Fitting a nanobody to a bacterial plasmid stabilization protein

A surface that mixes hydrocarbon with charge poses a chemical problem: a binder must cover the oily groups without stranding polar ones away from water. The site on this bacterial plasmid stabilization protein is such a mixture, with aromatic and aliphatic side chains on its strands and aspartates on a loop and on helices. All structures and binding effects described here come from computation, and none is a laboratory measurement.

The target sequence is: MEIFQTADFTKQLRKFPKDSLRLYMVQEKRFRENLRDPRLHMKKLQGLDGVYSFRVTRLYRVLFYFQSSDAVVFFAIGHRKDVYR

The starting nanobody, numbered sequentially along its chain, is: EVQLVESGGGLVQPGGSLRLSCAASGFTFSIFIMSWVRQAPGKGLEWIGRIINADYIKYNPSLESLVTISRDNSKNTLYLQMNSLRAEDTATYYCARLVLRFGGGGYYLAMDVWGQGTTVTVSS

Structure prediction before any mutation:
Amino acid sequence: MEIFQTADFTKQLRKFPKDSLRLYMVQEKRFRENLRDPRLHMKKLQGLDGVYSFRVTRLYRVLFYFQSSDAVVFFAIGHRKDVYR
Amino acid sequence: EVQLVESGGGLVQPGGSLRLSCAASGFTFSIFIMSWVRQAPGKGLEWIGRIINADYIKYNPSLESLVTISRDNSKNTLYLQMNSLRAEDTATYYCARLVLRFGGGGYYLAMDVWGQGTTVTVSS
């Protein structure tokens, strides 16, 4: 699975606390190996068809969409309260 | 410099078909969600649809039977196929690049870059 990151995503990631960055790197590795890994807690966003999320911390999610069957684009980090209803 | 340039507009008879093209440059086209909108003379913008990839295309329900959006990432080009054109389809057609933004308590797709437009005239 190839991962692309938008400039906006990269800016948000740089502002993440170091502990959260470590959890992000663990979850990114899991995503690369198997995007169906249940520890990702992947969900489809309501209202934005084709947009998905996976868990990084208890409170924060990565938002992404599929560019192709073999590539994804990470475009935002969001608080779970704002990502879901 | 980020640019979107539409082409393929012109005069067409009612019932006719047209394919519009949007050439993208100055950014990594393949990773962006792309869209088509139009503006009839004296009216506001009307959303036509957006495309992530061939499996994730969303259309304005009122236009879904008349239009097909596609993209060719190897050519950095977005397409709009229009069929069974009518006088009310006379408009300037724009392609746009979409980004995700947060506002009003939620996430939404916003147009951050627009083309100059291509004009389609359907003469009755």
């Amino acid at each position: 699975m190839e991962i692309f990151q938008t400039a906006d995503f990269t800016k948000q990631l740089r502002k993440f606390p170091k502990d959260s960055l470590r959890l992000y790197m663990v979850q990114e590795k899991r995503f690369r190996e198997n995007l169906r890994d249940p520890r990702l807690h992947m969900k489809k966003l309501q209202g934005l068809d084709g947009v998905y999320s996976f868990r990084v911390t208890r409170l924060y999610r990565v938002l992404f969409y599929f560019q192709s069957s073999d590539a994804v684009v990470f475009f935002a980090i969001g608080h779970r309260k704002d990502v879901y209803r | 410099e980020v640019q979107l340039v539409e082409s393929g507009g012109g005069l067409v008879q009612p019932g006719g078909s047209l394919r519009l093209s949007c050439a993208a440059s100055g950014f990594t086209f393949s990773i962006f969600i792309m869209s088509w909108v139009r503006q009839a003379p004296g009216k506001g913008l009307e959303w036509i649809g957006r495309i992530i990839n061939a499996d994730y295309i969303k259309y304005n329900p009122s236009l879904e039977s008349l239009v097909t959006i596609s993209r060719d990432n190897s050519k950095n080009t977005l397409y709009l196929q229009m069929n069974s054109l009518r006088a009310e389809d006379t408009a300037t057609y724009y392609c746009a690049r979409l980004v995700l933004r947060f506002g009003g308590g939620g996430y939404y797709l916003a147009m951050d870059v627009w083309g100059q437009g291509t004009t389609v005239t359907v003469s009755s």

In the binder's first recognition loop, CDR1, Ile31 rests on target Phe4 and Val73, and Ile33 on target Tyr65. From CDR2, Ile52 meets the same tyrosine, while Asn53 and Tyr56 supply hydrogen bonds. CDR3 presents Leu100, Phe102, Tyr107 and Leu109. Each variant is made from the template, meaning the best design so far, and compared with it. Residues belong to the binder unless marked as the target's.

With Gly104→Ser in CDR3, predicted affinity increases, and the variant becomes the template. Neither residue makes a steady target contact, but nearby Phe102 gains packing on target Ile77 and Gly78, while Arg50 loses a hydrogen bond and Tyr107 leaves target Leu63. Serine is less flexible than glycine, so it may act by shaping the loop.

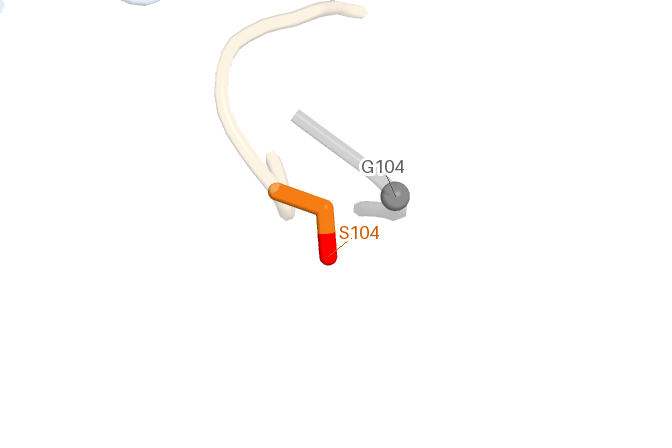
Gly104→Ser is shown with the old binder laid onto the new pose, the old residue gray and the new orange; target residues, blue in close-ups, are too distant to appear. Dashes in these pictures mark polar contacts in a single prediction; the text goes by what most predictions agree on, which may be fewer bonds.

Combining Arg101→Lys and Tyr107→Leu in CDR3 leaves predicted affinity about the same, so the template stays. Lys101 forms a salt bridge with target Asp8, where arginine had no steady partner. Leu107 gives up tyrosine's hydrogen bond to the backbone of target Gly47 and lies against target Leu48, Val51 and Phe75. Gains and losses may cancel.

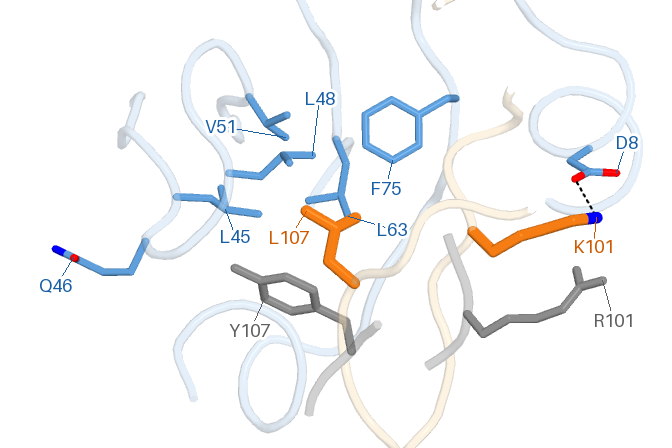
Tyr107→Leu and Arg101→Lys are shown with target Asp8, Leu48, Val51 and Phe75.

When Ile33→Val in CDR1 accompanies Tyr56→Ile in CDR2, predicted affinity decreases sharply. In the template, Ile33 contacts target Tyr65, and Tyr56 covers target Asp49 and Gly50 while hydrogen bonding to target Tyr52. The variant cannot be placed reliably on the target, so its contacts offer no explanation.

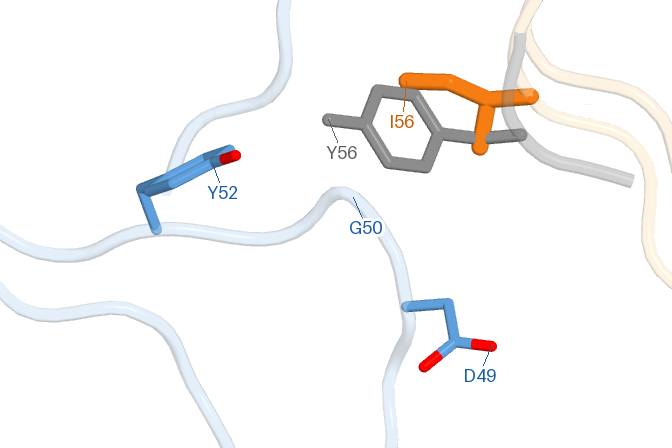
Tyr56→Ile is shown beside target Asp49, Gly50 and Tyr52.

Pairing Tyr56→Ile with Tyr107→Leu has little effect on predicted affinity, and neither change is kept. Ile56 loses the hydrogen bond and only grazes the target loop, while Leu107 meets target Leu45, Val51 and Phe75. The tolerance of Ile56 here casts suspicion on Val33 in the preceding variant, although Leu107 could be masking a cost.

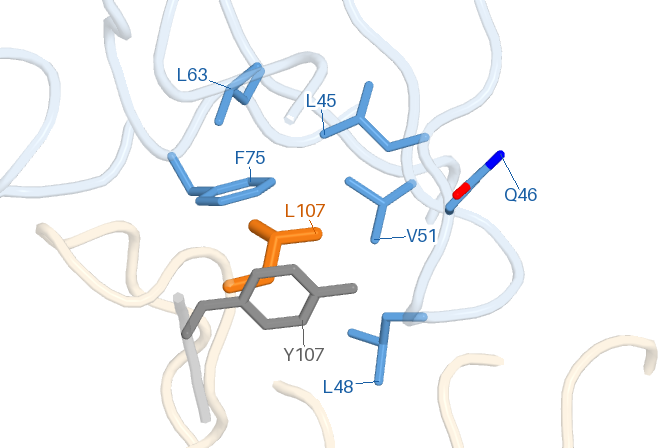
Tyr107→Leu is shown near target Leu45, Val51 and Phe75, with the old binder laid onto the new pose.

Three CDR3 changes come together in Leu98→Asp, Arg101→Lys and Phe102→Leu. Predicted affinity increases, and all three enter the template. Positions 98 and 101 have no steady target contact before or after. Phe102 spanned a patch including target Leu63, Gly78 and Val83, whereas Leu102 retains only target Asp82. Leu100, however, gains target Leu48 and Tyr65. The loop may sit better overall, but no single change can take the credit.

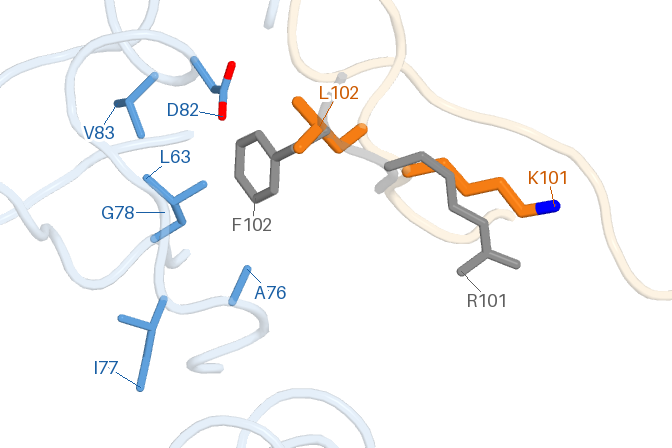
Phe102→Leu and Arg101→Lys are shown with target Leu63, Gly78, Asp82 and Val83.

Ile31→Leu in CDR1 and Asn53→Ile in CDR2 bring a large decrease in predicted affinity, and no dependable structure emerges. Leucine branches differently from isoleucine and may fit target Phe4 and Val73 less well. Isoleucine's side chain also cannot replace the hydrogen bond from Asn53 to the backbone of target Phe66. Either change could be responsible.

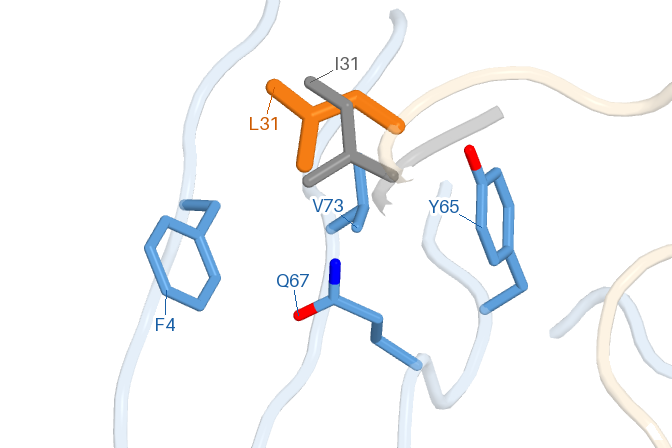
Ile31→Leu is shown among target Phe4, Tyr65, Gln67 and Val73.

With Ile33→Tyr and Asn53→Ser, predicted affinity holds roughly steady and the template stands. Tyr33 still lies on target Tyr65, and Ser53 hydrogen bonds to the target backbone at Gln67 instead of Phe66. Each replacement appears to preserve its position's role, packing in one case and polar contact in the other.

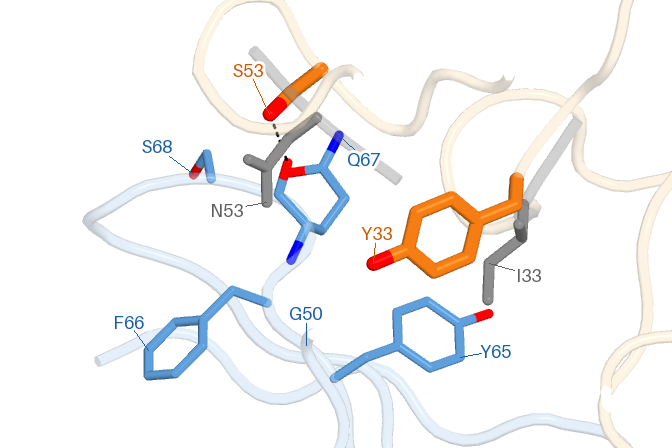
Asn53→Ser and Ile33→Tyr are shown with target Tyr65, Phe66 and Gln67.

Tyr56→Thr alone leaves predicted affinity essentially level and is not adopted. The short threonine loses both packing and a hydrogen bond with target Tyr52 and only skims target Asp49 and Gly50. Elsewhere, Lys101 pairs with target Asp8. The ring at 56 seems dispensable, or at least its loss can be offset.

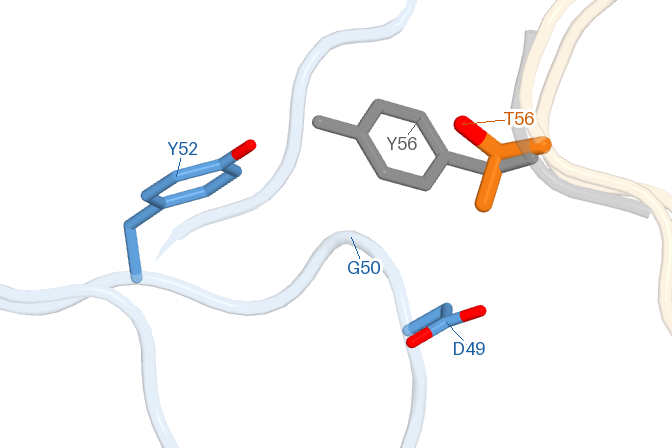
Tyr56→Thr is shown beside target Asp49, Gly50 and Tyr52.

When Tyr56→Thr is joined by Tyr107→Leu, predicted affinity increases, giving a new template. Thr56 rests on target Asp49. Position 107 moves from target Leu63, Asp82 and Val83 to target Leu45, Val51 and Phe75, a nonpolar group well suited to leucine. Leu102 gains target Leu63 and Gly78, and Lys101 bridges to target Asp8. Since Thr56 alone was neutral, Leu107 probably contributes, though its earlier neutral pairings suggest that the benefit depends on context.

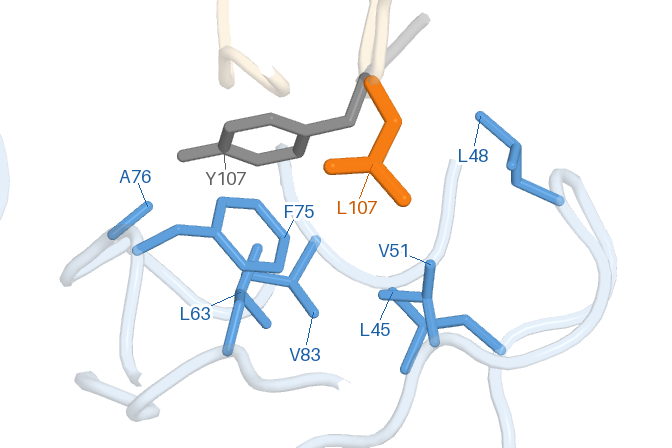
Tyr107→Leu is shown with target Leu45, Val51, Leu63, Phe75 and Val83.

Under Ile31→Val, Leu102→Phe and Leu107→Ile, predicted affinity decreases steeply. The shorter Val31 keeps target Phe4 but loses target Val73. Ile107 trades target Leu45 and Val51 for target Leu48 and Leu63, while Phe102 keeps leucine's partners and adds target Ala76. All three remain hydrophobic, which suggests that shape matters as well as oiliness.

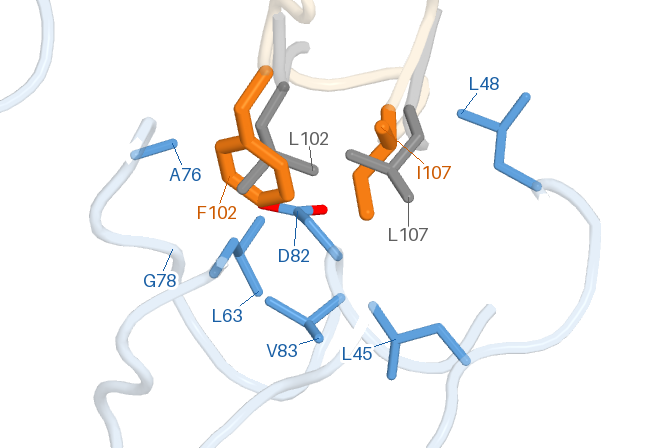
Leu102→Phe and Leu107→Ile are shown with target Leu45, Leu48, Leu63, Ala76 and Val83.

The single CDR2 change Ile52→Tyr decreases predicted affinity. Tyrosine keeps the contact with target Tyr65 and adds packing on target Asp49 and a hydrogen bond to its backbone. A new hydrogen bond must repay the loss of bonds to water, and that cost or the ring's bulk may outweigh the added contact.

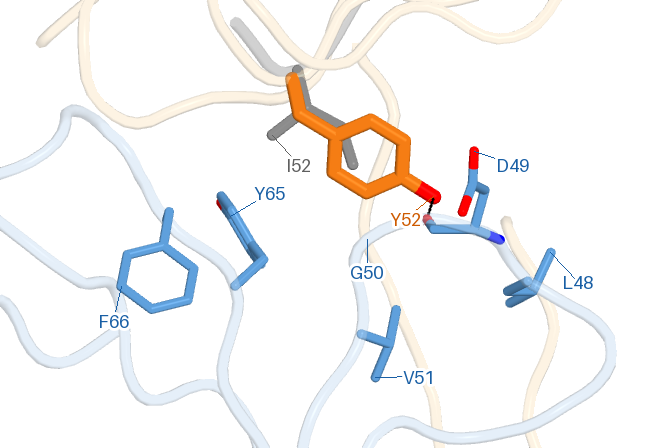
Ile52→Tyr is shown near target Asp49, Gly50 and Tyr65.

Ser30→Asp in CDR1 with Gly103→Ala in CDR3 makes no appreciable difference to predicted affinity, and the template is retained. Asp30 leans on target Gln67, which serine only brushed, and position 103 stays at the fringe of target Asp82. Both positions appear peripheral.

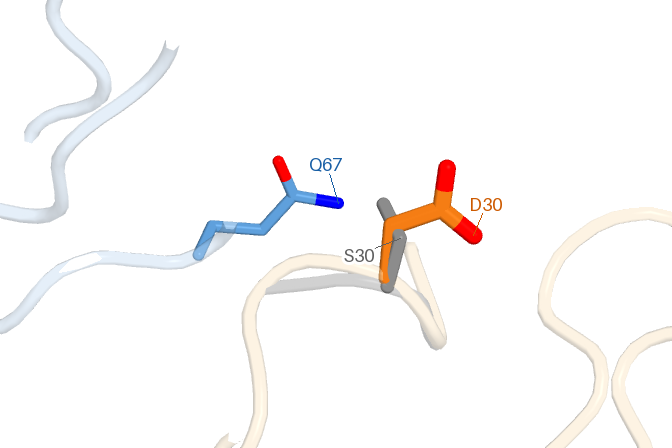
Ser30→Asp is shown beside target Gln67.

For Ile52→Leu together with Gly106→Lys in CDR3, the decrease in predicted affinity is large. Leu52 still meets target Tyr65, but Ile33 no longer does, and Leu102 loses target Gly78 and Val83. Like glycine, Lys106 scarcely reaches target Asp82, and it forms no salt bridge. Altered branching at 52 or reduced flexibility at 106 may disturb the neighboring packing.

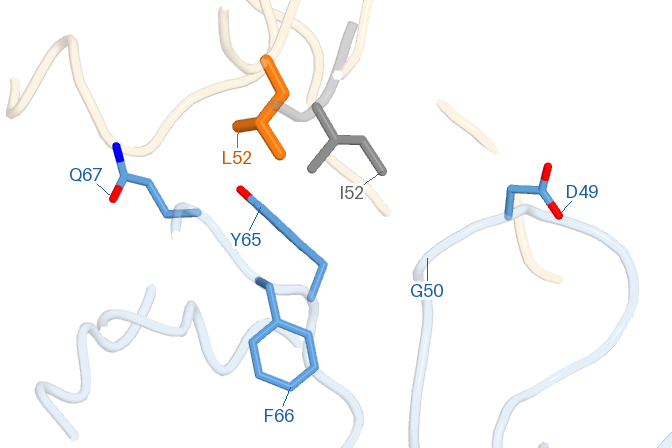
Ile52→Leu is shown with target Asp49, Gly50, Tyr65 and Gln67.

With Ser30→Leu and Leu102→Asn, predicted affinity decreases. Leu30 gains packing on target Phe4 and Gln67, but Asn102 keeps only target Leu63, letting go of target Gly78, Asp82 and Val83. A polar amide plausibly suits this largely nonpolar patch less well than leucine, although the two changes are not tested separately.

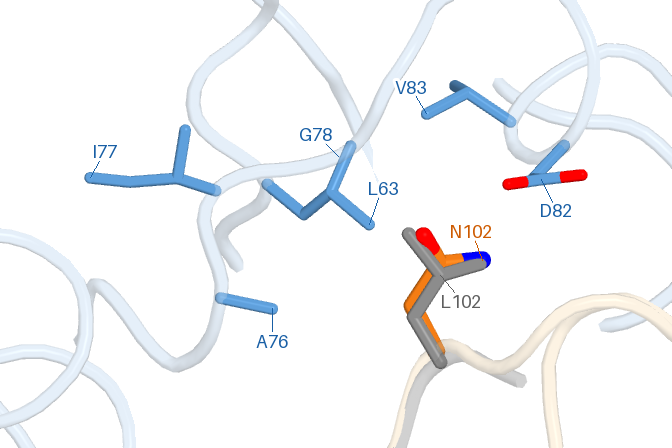
Leu102→Asn is shown with target Leu63, Gly78, Asp82 and Val83.

After Leu100→Ile in CDR3, predicted affinity is much as before, so leucine stays. Both isomers contact target Leu48, Tyr65 and Phe75. This part of the surface apparently accepts either branching pattern.

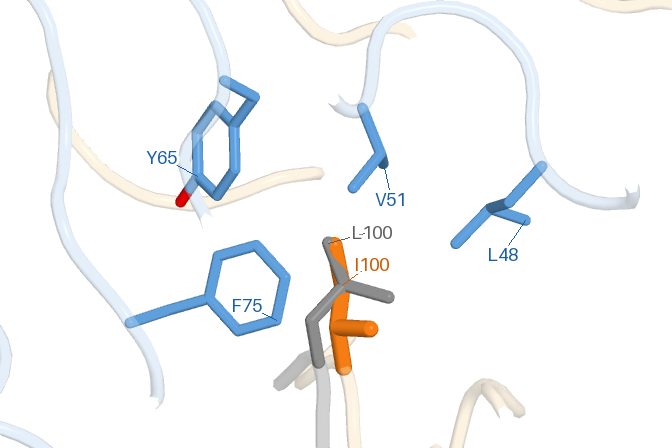
Leu100→Ile is shown among target Leu48, Val51, Tyr65 and Phe75.

Ile33→Gly, Leu102→Phe and Ser104→Gly together decrease predicted affinity greatly. Lacking a side chain, Gly33 almost loses touch with target Tyr65. Phe102 keeps leucine's partners, and Gly104 remains at the margin near target Asp82. Uncovering the tyrosine and undoing the earlier favorable serine are both plausible costs.

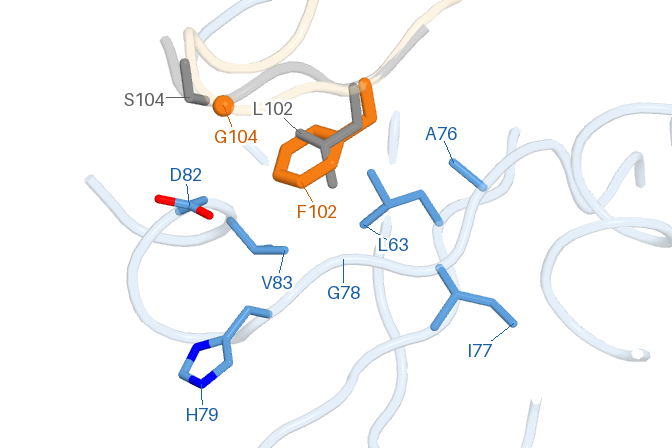
Leu102→Phe and Ser104→Gly are shown with target Leu63, Gly78, Asp82 and Val83.

Gly103→Ala by itself leaves predicted affinity about unchanged and is not carried forward. Either residue makes only glancing contact with target Asp82. Target Leu48 passes from binder Leu109 to Leu107, an exchange also seen in some unfavorable variants and thus unlikely to explain them alone.

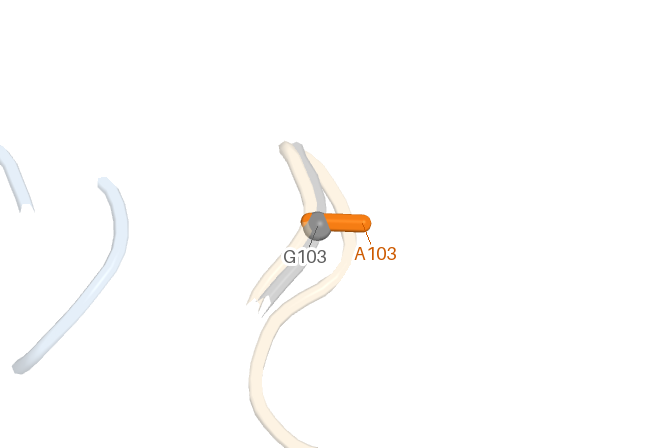
Gly103→Ala is shown with no target residue near enough to draw.

When Leu100→Phe, Leu102→Trp and Leu107→Tyr are combined, predicted affinity decreases. Phe100 adds target Val51, but Trp102 retains only target Asp82, and Tyr107 leaves leucine's partners for target Leu63 and Ala76. The Lys101 salt bridge also disappears. The three rings may be too bulky to settle together.

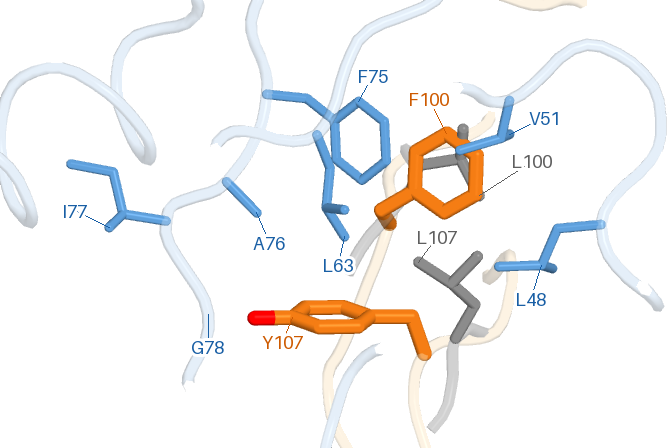
Leu100→Phe and Leu107→Tyr are shown with target Leu48, Val51, Leu63, Phe75 and Ala76.

The variant carrying Leu100→Met, Leu102→Ala and Gly106→Tyr shows a sharp decrease in predicted affinity. Met100 exchanges target Tyr65 for target Val51, the small Ala102 reaches only target Val83, and Tyr106 merely brushes the end of the target chain. Thinner packing and the loss of a flexible glycine could each contribute.

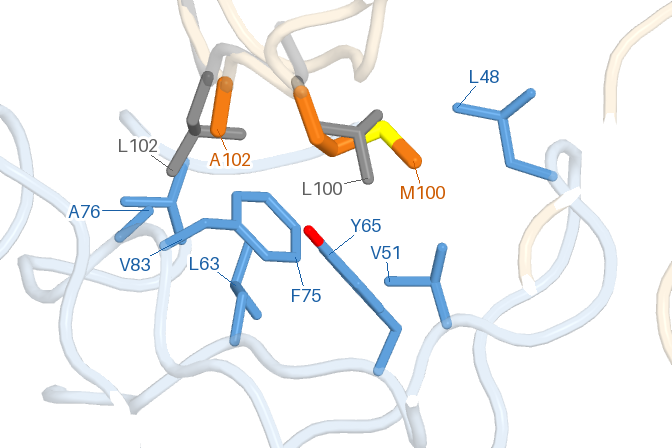
Leu102→Ala and Leu100→Met are shown with target Val51, Leu63, Tyr65, Phe75 and Val83.

The best design overall is the template carrying Tyr56→Thr, Leu98→Asp, Arg101→Lys, Phe102→Leu, Gly104→Ser and Tyr107→Leu. Its predicted affinity is far above that of the starting nanobody, and its interface is modelled with confidence.

Its sequence is: EVQLVESGGGLVQPGGSLRLSCAASGFTFSIFIMSWVRQAPGKGLEWIGRIINADTIKYNPSLESLVTISRDNSKNTLYLQMNSLRAEDTATYYCARDVLKLGSGGLYLAMDVWGQGTTVTVSS

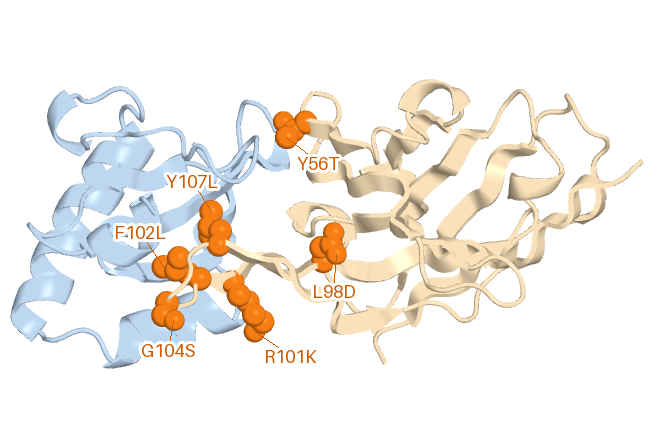
The whole final complex is shown with the target pale blue, the binder pale orange and the side chains that differ from the start as orange spheres.

Against this target, the predictions favor medium-sized aliphatic side chains at the center of the interface. Ile31 covers target Phe4 and Val73, while Ile33 and Ile52 share target Tyr65, with tyrosine tolerated at 33 alongside Ser53. In CDR3, leucine or isoleucine at 100 fits target Leu48, Tyr65 and Phe75, and Leu109 also meets target Leu48. Leu102 lies on the patch around target Leu63 and Val83, and Leu107 on target Leu45, Val51 and Phe75. Around these, the favored design has a small hydrogen-bonding residue at 53 facing the target backbone, Lys101 opposite target Asp8, and Ser104 within the loop. Positions 30, 56 and 103 appear more permissive.

The predictions disfavor tyrosine at 52. They also disfavor combinations that shrink 33, reshape 31 or 52, replace Gly106 with a large residue, make 102 tiny or polar, or crowd CDR3 with aromatic rings, although the share of each change in those losses remains uncertain.